# Designing a minibinder for a Halomonas DUF4376 protein

The target is a DUF4376 domain-containing protein from Halomonas.

Target sequence: MNYYYSPSTNAFYPLSLRPGYERSDNWPADAIQVTEEEFSMYGRRVPPHGMRRGSDDEGRPVWVPIPPPELADIAARKLASIESSRKAAESEGVEISGIRYAGDPGNRQAIREALENAQDKGIDTFKRWKDSDDQFHLDHPVADVWAALRAIAERRSELIDREGELAKQIDDALEAEDREALEAIEWSEG

Starting binder: QEELTEEEIIELLEEQFEVAEKIAKEKKNSGEEIIEIFKNLLEPLIKNGQDLKFFLDFFYAFAANSGIDTKIYYELEEYIEKQ

Co-folded model of the target and the binder:
């Protein structure tokens, strides 16, 4: 079989279909005939890792490295990753006297509702409290649940501040065009 | 289901190549949709006992150009062999 390769379209064109391509005005002007070996290597094989098909200075097909992503794309991915890590750390919540209170939005709301009901009823203890590890506690102090809600809020504030610090580092690395610095930034609490 | 002329086969291939190329460029995991297009082109050629040379030349170039998953490529070859 005889094939042509066009550097501008980065595509192969069979000679047998040339009349049809020419009738539709789709035969590339820069198409050059390639060997069956070239077609087999660059048209029928999966590219080597980290490579894609490209063309050499003579317009022949070769493997070339895949270009690295743009710095702005890296920065956007880093910002999204840091936000995701902050939310995961937030959801872990707090532990007070061996009892865990999860910090996810749903549990924060459930805690608020329980505290509002306790206030409406004028009670100082929950007869039975189910913690975030599914353990039950009898006569659980309402004051301890208030302390947990405040600790969750303080923890969330600290995590958001840390996210902001890392976001600034990402913005600074992007402004400096410092790829190595940008790629090194990962979620950490300090 | 009359035998298609060489010129009619080329016209059908050109028309469907544009459709398949657009699908491959616009959709990830478009291989099943693309193979159905080519099976539909094959059916009348096979039924009439026609030479598949132009179809195969077209398909191999298309596969090379579109980066079709080799698994789907082998599925089409297997379909052809069973006919």
């Amino acid at each position: 079989m005889n094939y042509y390769y066009s550097p501008s379209t980065n595509a192969f064109y069979p000679l047998s279909l040339r009349p049809g391509y020419e009738r539709s005005d789709n035969w590339p002007a820069d198409a050059i005939q390639v060997t069956e070996e070239e077609f087999s290597m660059y048209g029928r094989r999966v590219p080597p890792h980290g490579m894609r098909r490209g063309s050499d200075d003579e317009g022949r097909p070769v493997w070339v490295p895949i270009p690295p992503p743009e710095l702005a794309d890296i920065a956007a991915r880093k910002l999204a990753s840091i936000e995701s890590s902050r939310k995961a750390a937030e959801s872990e919540g707090v532990e007070i006297s061996g009892i865990r209170y999860a910090g996810d939005p749903g549990n924060r709301q459930a805690i608020r509702e329980a505290l509002e009901n306790a206030q409406d009823k004028g009670i100082d203890t929950f007869k039975r409290w189910k913690d975030s590890d599914d353990q039950f506690h009898l006569d659980h102090p309402v004051a301890d649940v208030w302390a947990a809600l405040r600790a969750i809020a303080e923890r969330r504030s600290e995590l958001i501040d840390r996210e902001g610090e890392l976001a600034k580092q990402i913005d600074d690395a992007l402004e400096a065009e410092d790829r190595e610095a940008l790629e090194a930034i990962e979620w950490s609490e300090g | 289901q009359e035998e298609l002329t060489e010129e009619e086969i080329i016209e059908l291939l050109e028309e469907q190549f544009e459709v398949a190329e657009k699908i491959a460029k616009e959709k990830k995991n478009s291989g099943e949709e693309i193979i159905e297009i080519f099976k539909n082109l094959l059916e009348p050629l096979i039924k009439n006992g026609q030479d598949l040379k132009f179809f195969l030349d077209f398909f191999y170039a298309f596969a090379a150009n579109s980066g079709i998953d080799t698994k789907i490529y082998y599925e089409l070859e297997e379909y052809i062999e069973k006919q």

All structures and binding changes here are computational predictions, not experimental observations.

1. The first trial puts aspartate in place of Glu7 in helix 1 of the starting binder, which has no reliable placement on the target. In this model, the change appears to leave the binder no better or worse at binding. The shorter acid does not settle the placement, and the starting design remains the incumbent, the best so far.

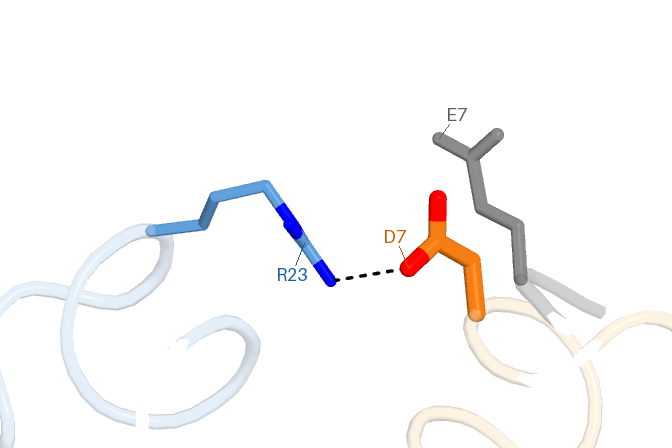
Aspartate in place of binder Glu7 near target Arg23, with the old side chain gray, the new one orange and target residues blue. In every panel, a dashed line is a polar contact in that particular model; some don't hold up in repeat predictions, and the text doesn't count them.

2. Three changes come together: arginine in place of Phe17 in helix 1, and glutamine in place of Phe54 and glutamate in place of Asp57 in helix 3. None of the old residues has a dependable contact. Predicted binding deteriorates. Losing two aromatic rings may cost hydrophobic packing, but the complex is too uncertain to tell.

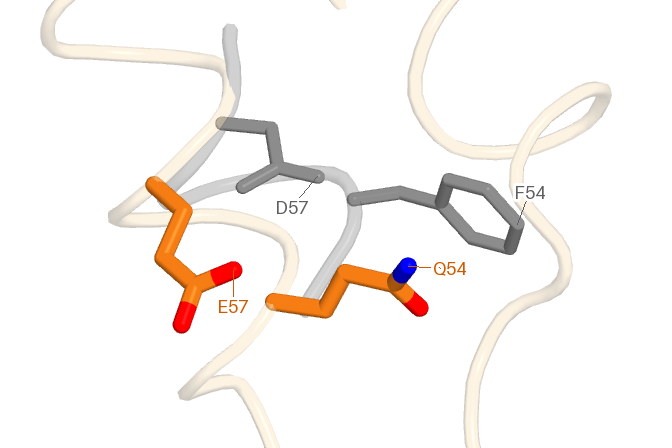
Glutamate in place of Asp57 and glutamine in place of Phe54, with the old binder laid onto the new pose and no target residue close enough to draw.

3. This trial puts tyrosine in place of Phe58, a helix 3 residue with no established partner. The variant is predicted to bind more weakly than the incumbent. It still lacks a credible position on the target, so contacts cannot explain the cost of the added hydroxyl.

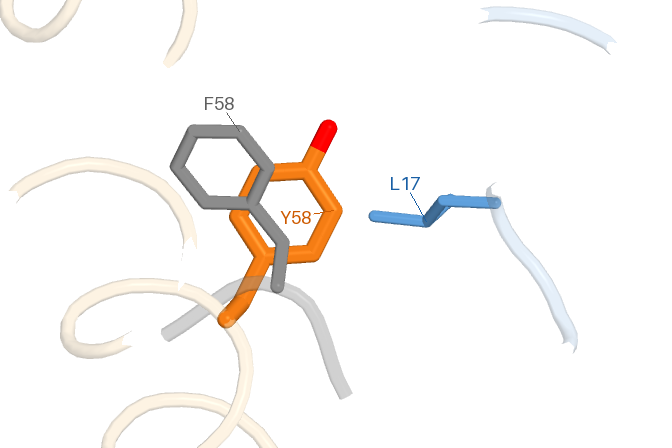
Tyrosine in place of binder Phe58, with target Leu17.

4. Next comes leucine in place of Lys53, also in helix 3 and without known contacts. The complex is predicted to form less readily. Trading this charge for a hydrophobic group yields no defined interface, and the reason for the decline is unclear.

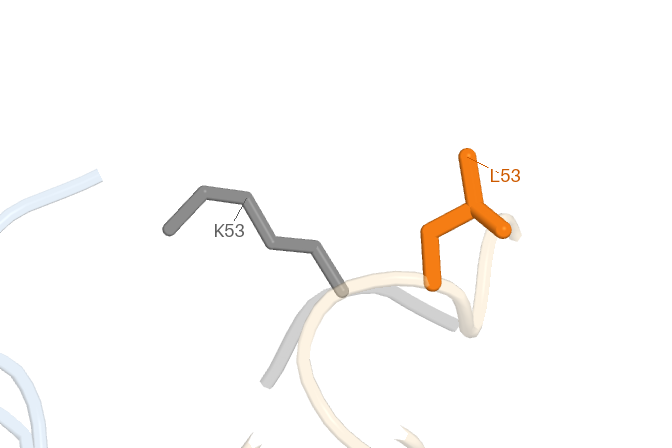
Leucine in place of Lys53, with the old binder laid onto the new pose and no target residue near enough to show.

5. This trial puts leucine in place of the binder's Phe17, whose contacts are unresolved. Modelled binding appears no better or worse. The leucine finds no lasting partner on the target, and the starting design stays.

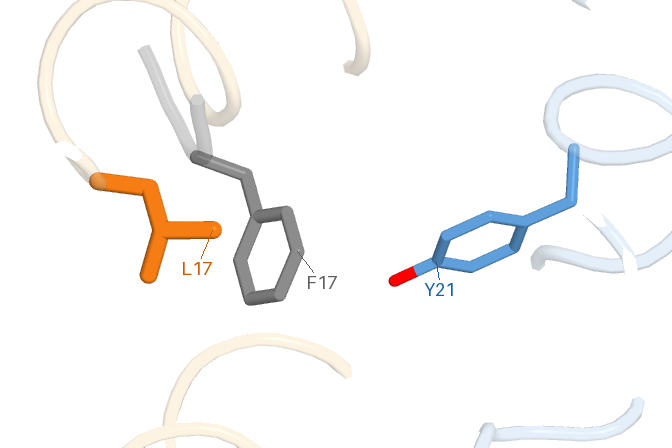
Leucine in place of binder Phe17, with target Tyr21.

6. The change is leucine in place of Glu14, another helix 1 residue without an assigned partner. Predicted binding improves, making this the incumbent. The binder now has a defined position, with Leu14 resting against the target's Gly20 and Tyr21. Glycine leaves room on a helix surface, and a nonpolar side chain probably fills that space beside the aromatic ring better than a charged one.

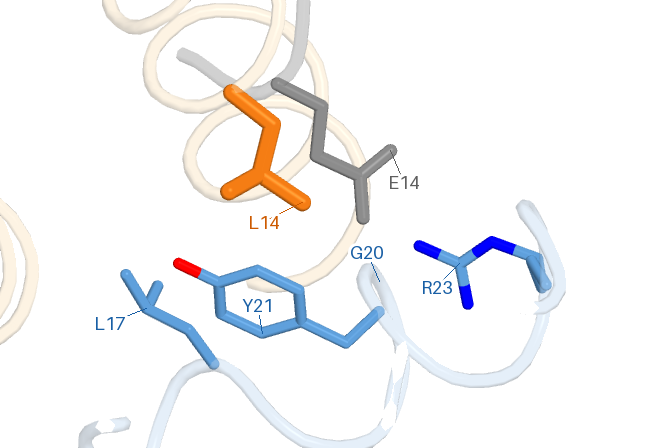
Leucine in place of binder Glu14, with target Leu17, Gly20, Tyr21 and Arg23.

7. This trial combines lysine in place of Ile10, alanine in place of Glu11 and leucine in place of Glu77. Ile10 lies against the target's Leu17, while Glu11 in helix 1 and Glu77 in helix 4 form salt bridges with target Arg23 and Arg44, respectively. The variant is expected to bind far more weakly than the incumbent. Its placement becomes uncertain, plausibly because a hydrophobic contact and two charge pairs go at once, though their separate costs are unknown.

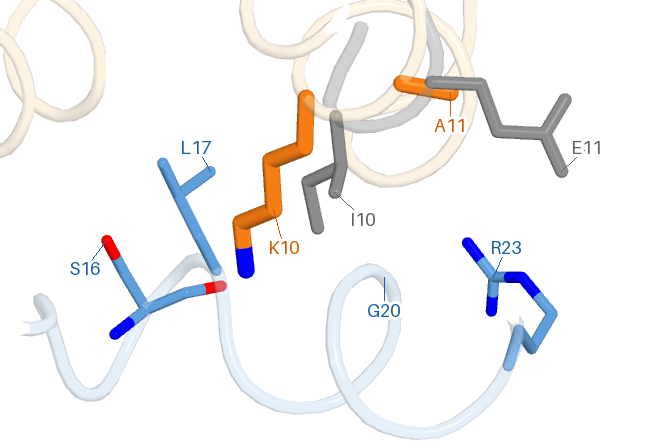
Lysine in place of Ile10 and alanine in place of Glu11, laid onto the earlier design's pose, with target Ser16, Leu17, Gly20 and Arg23.

8. Next is glutamate in place of Tyr73 in helix 4. The tyrosine hydrogen-bonds to the backbone of target Gly43 and leans on target Arg44. The complex is predicted to form more readily, and the change is kept. Glu73 makes a salt bridge with Arg44, which apparently outweighs both the tyrosine's contacts and the accompanying loss of the bridge from binder Glu11 to target Arg23.

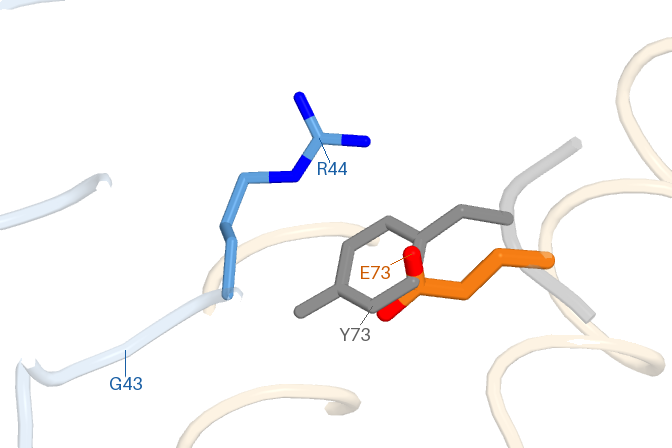
Glutamate in place of binder Tyr73, with target Gly43 and Arg44.

9. This trial puts phenylalanine in place of Leu13, which only grazes the target's Leu17 from helix 1. In this model, the binder appears worse at binding. The ring makes no persistent contact with the target, so it may be too bulky or rigid to sit where leucine does.

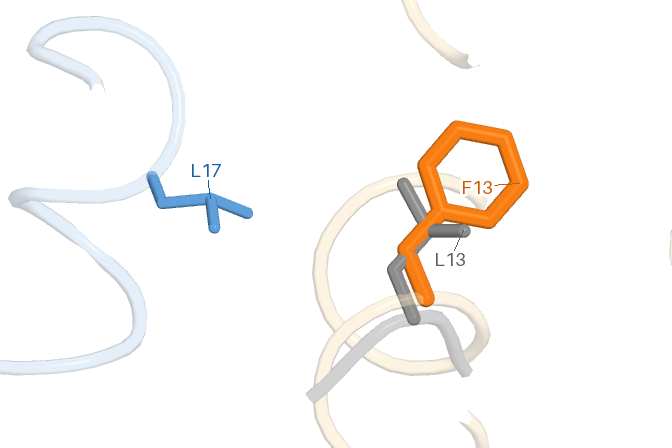
Phenylalanine in place of binder Leu13, with target Leu17.

10. The changes are aspartate in place of Glu7, valine in place of Tyr60 and tyrosine in place of Glu77. Glu7 brushes target Arg23, Tyr60 in helix 3 lies against target Phe39 and Arg44, and Glu77 pairs with Arg44. Predicted binding deteriorates sharply, and no reliable placement remains. Removing both an aromatic ring and an acid from around Arg44 is a likely cause, though no change is isolated.

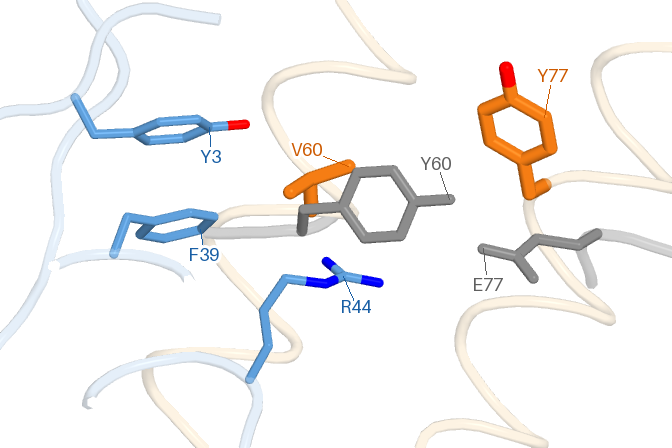
Valine in place of Tyr60 and tyrosine in place of Glu77, with target Tyr3, Phe39 and Arg44.

11. This trial tries serine in place of Asp57, phenylalanine in place of Tyr60 and glutamine in place of Glu77. Asp57 touches target Pro14 and hydrogen-bonds to target Ser16 and, through backbone, Tyr3. Tyr60 contacts target Phe39 and Arg44, and Glu77 bridges to Arg44. The variant is expected to show far weaker binding than the incumbent. Its position is again undefined. Although each change looks modest, together they remove two charges and the tyrosine hydroxyl, which may undermine several contacts at once.

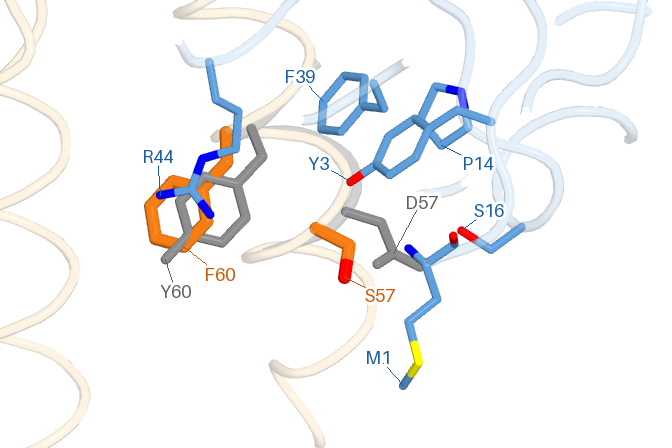
Serine in place of Asp57 and phenylalanine in place of Tyr60, laid onto the earlier design's pose, with target Met1, Tyr3, Pro14, Ser16, Phe39 and Arg44.

12. Here the only change is tryptophan in place of Tyr60, the ring against target Phe39 and Arg44. The complex is predicted to form less readily. Tryptophan keeps both partners, and binder Glu7 gains a salt bridge with target Arg23. However, binder Asp57 loses its backbone hydrogen bond to target Tyr3 while picking up contact with Met1, suggesting that the larger ring nudges helix 3 out of its preferred fit.

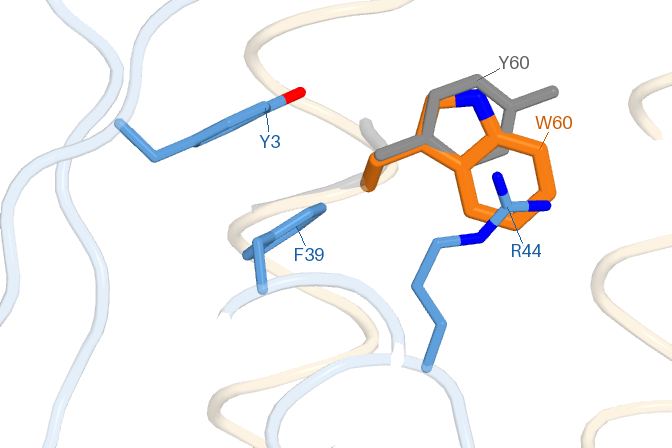
Tryptophan in place of binder Tyr60, with target Tyr3, Phe39 and Arg44.

13. This trial brings aspartate in place of Glu11, proline in place of Glu33 in helix 2 and valine in place of Ile68 in a loop. Glu11 now just reaches target Arg23, and the other two have no regular target contact. In this model, the binder appears better at binding, and all three changes carry forward. Asp11 forms a salt bridge with Arg23, while Pro33 and Val68 stay off the interface. The bridge is the visible gain, but the other changes could help through the binder's fold.

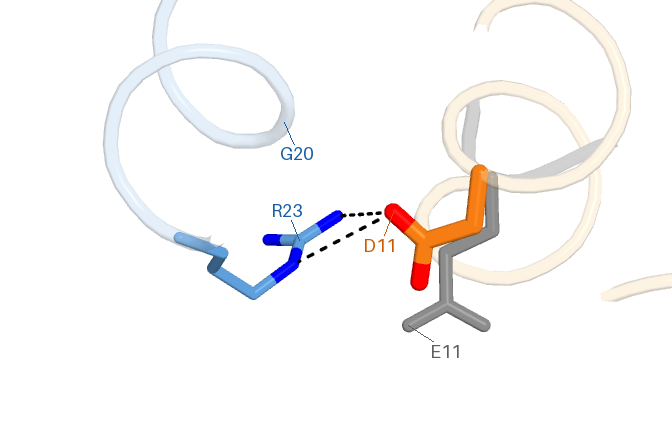
Aspartate in place of binder Glu11, with target Gly20 and Arg23.

14. Next is proline in place of Glu77, which in this incumbent makes only slight contact with target Arg44. Predicted binding deteriorates greatly. Pro77 has no stable target contact, but so small a loss hardly explains the outcome. Proline lacks the backbone hydrogen a helix needs, so it may distort helix 4 as well as remove a negative charge near Arg44.

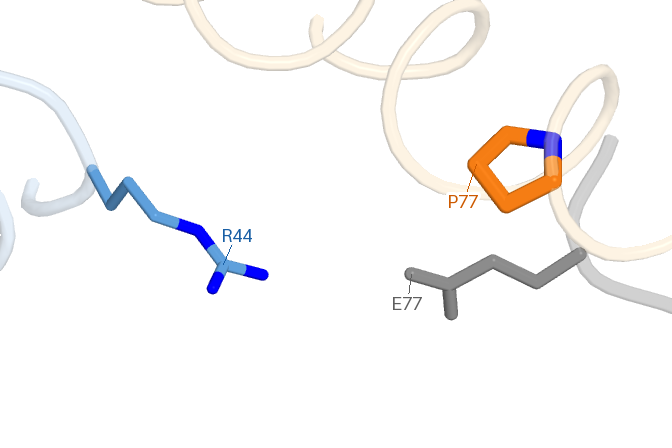
Proline in place of binder Glu77, with target Arg44.

15. This trial combines aspartate in place of Glu7, isoleucine in place of Phe54 and lysine in place of Thr70 in helix 4. Glu7 rests on target Arg23, Phe54 covers target Ser16 and Leu17, and Thr70 has no consistent partner. The variant is predicted to bind more strongly, and it becomes the incumbent. Asp7 adds a salt bridge to its contact with Arg23, and Ile54 touches only Leu17. Lys70 hydrogen-bonds to the backbone of target Arg44, despite bringing like charges close. The binder's Leu13 and Leu14 now also press on target Leu17, and Glu77 regains its bridge to Arg44. The fit seems closer overall, but no single change can take the credit.

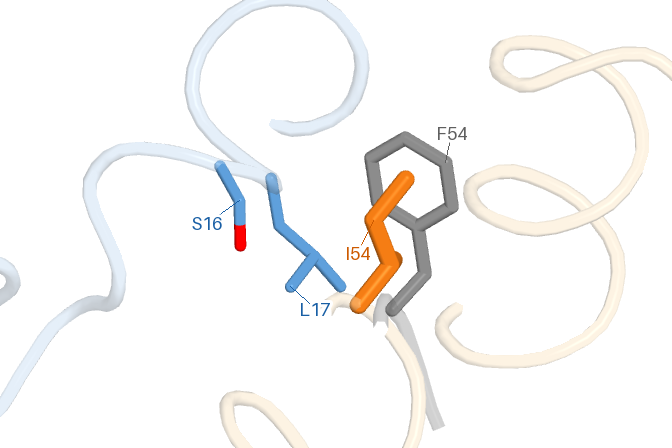
Isoleucine in place of binder Phe54, with target Ser16 and Leu17.

16. The changes are phenylalanine in place of Asp7, glutamate in place of Asp57 and leucine in place of Lys70. Asp7 pairs with target Arg23, Asp57 contacts target Tyr3, Pro14 and Ser16, and Lys70 bonds to the backbone of target Arg44. The complex is predicted to form less readily. Phe7 touches Arg23 but cannot make a salt bridge, and Leu70 merely skims target Arg44 and Val46. Glu57 keeps the hydrogen bonds and adds one to target Asn2, but leaves Pro14, while binder Leu13 loses target Leu17. These losses together probably outweigh the new bond and the removal of the like-charge pairing.

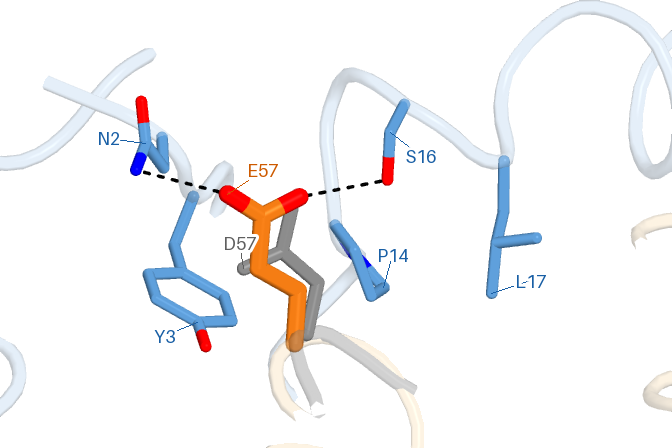
Glutamate in place of binder Asp57, with target Asn2, Tyr3, Pro14, Ser16 and Leu17.

17. This trial puts glutamine in place of the binder's Phe17, which has no sustained contact with the target. In this model, the change appears to leave the binder better at binding, and it is kept. Gln17 hydrogen-bonds to target Tyr21. Its amide probably supplies a polar partner that neither phenylalanine nor the leucine tried earlier could offer.

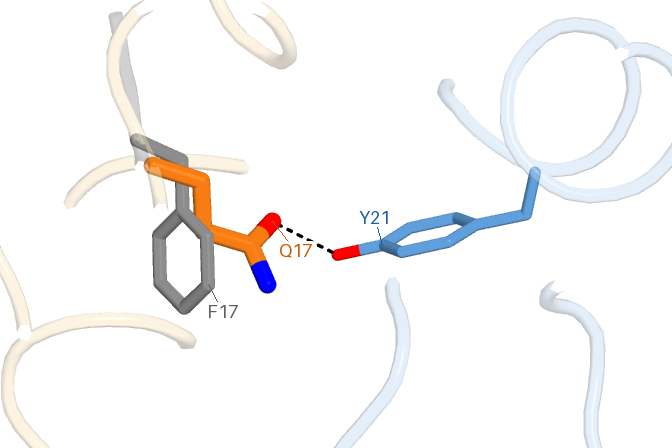
Glutamine in place of binder Phe17, with target Tyr21.

The design from trial 17 is the best overall, with a confidently modelled interface and far better predicted binding than the start. It carries Asp7, Asp11, Leu14, Gln17, Pro33, Ile54, Val68, Lys70 and Glu73.

Final binder: QEELTEDEIIDLLLEQQEVAEKIAKEKKNSGEPIIEIFKNLLEPLIKNGQDLKIFLDFFYAFAANSGVDKKIEYELEEYIEKQ

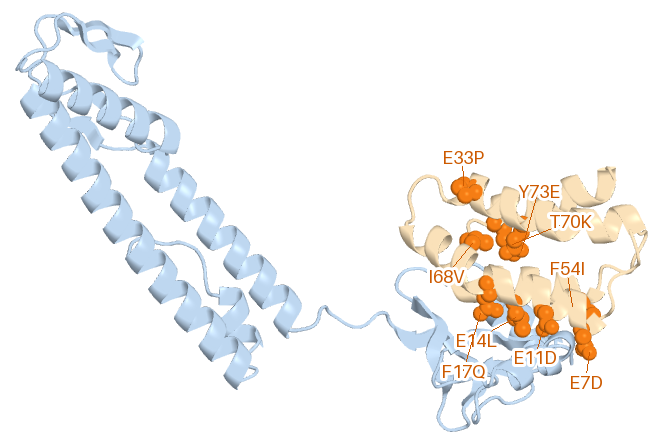
The final complex, with the target pale blue, the binder pale orange and side chains that differ from the start as orange spheres.

The predictions favor a hydrophobic center around the target's Leu17, covered by the binder's Ile10, Leu13, Leu14, Ile54 and Phe58, with Leu14 extending over target Gly20 and Tyr21. At its edge, they favor a hydrogen-bonding side chain at binder position 17 for Tyr21. They also favor acids facing both target arginines: Asp7 and Asp11 for Arg23, and Glu73 and Glu77 for Arg44, whose backbone accepts a hydrogen bond from binder Lys70.

Along helix 3, the favored design keeps Asp57 against target Tyr3, Pro14 and Ser16, and Tyr60 against Phe39 and Arg44. Small or polar residues, never varied here, complete the surface: binder Ala61 meets target Tyr3 and Pro14, Ala64 meets Phe39, Gly43 and Arg53, and Asn65 meets Ala11 and Phe12.

The predictions disfavor extra bulk at binder positions 13 and 60, tyrosine at 58, leucine at 53 and proline at 77. Removing the acids that face the arginines also looks unwise, although that evidence comes mostly from combined changes.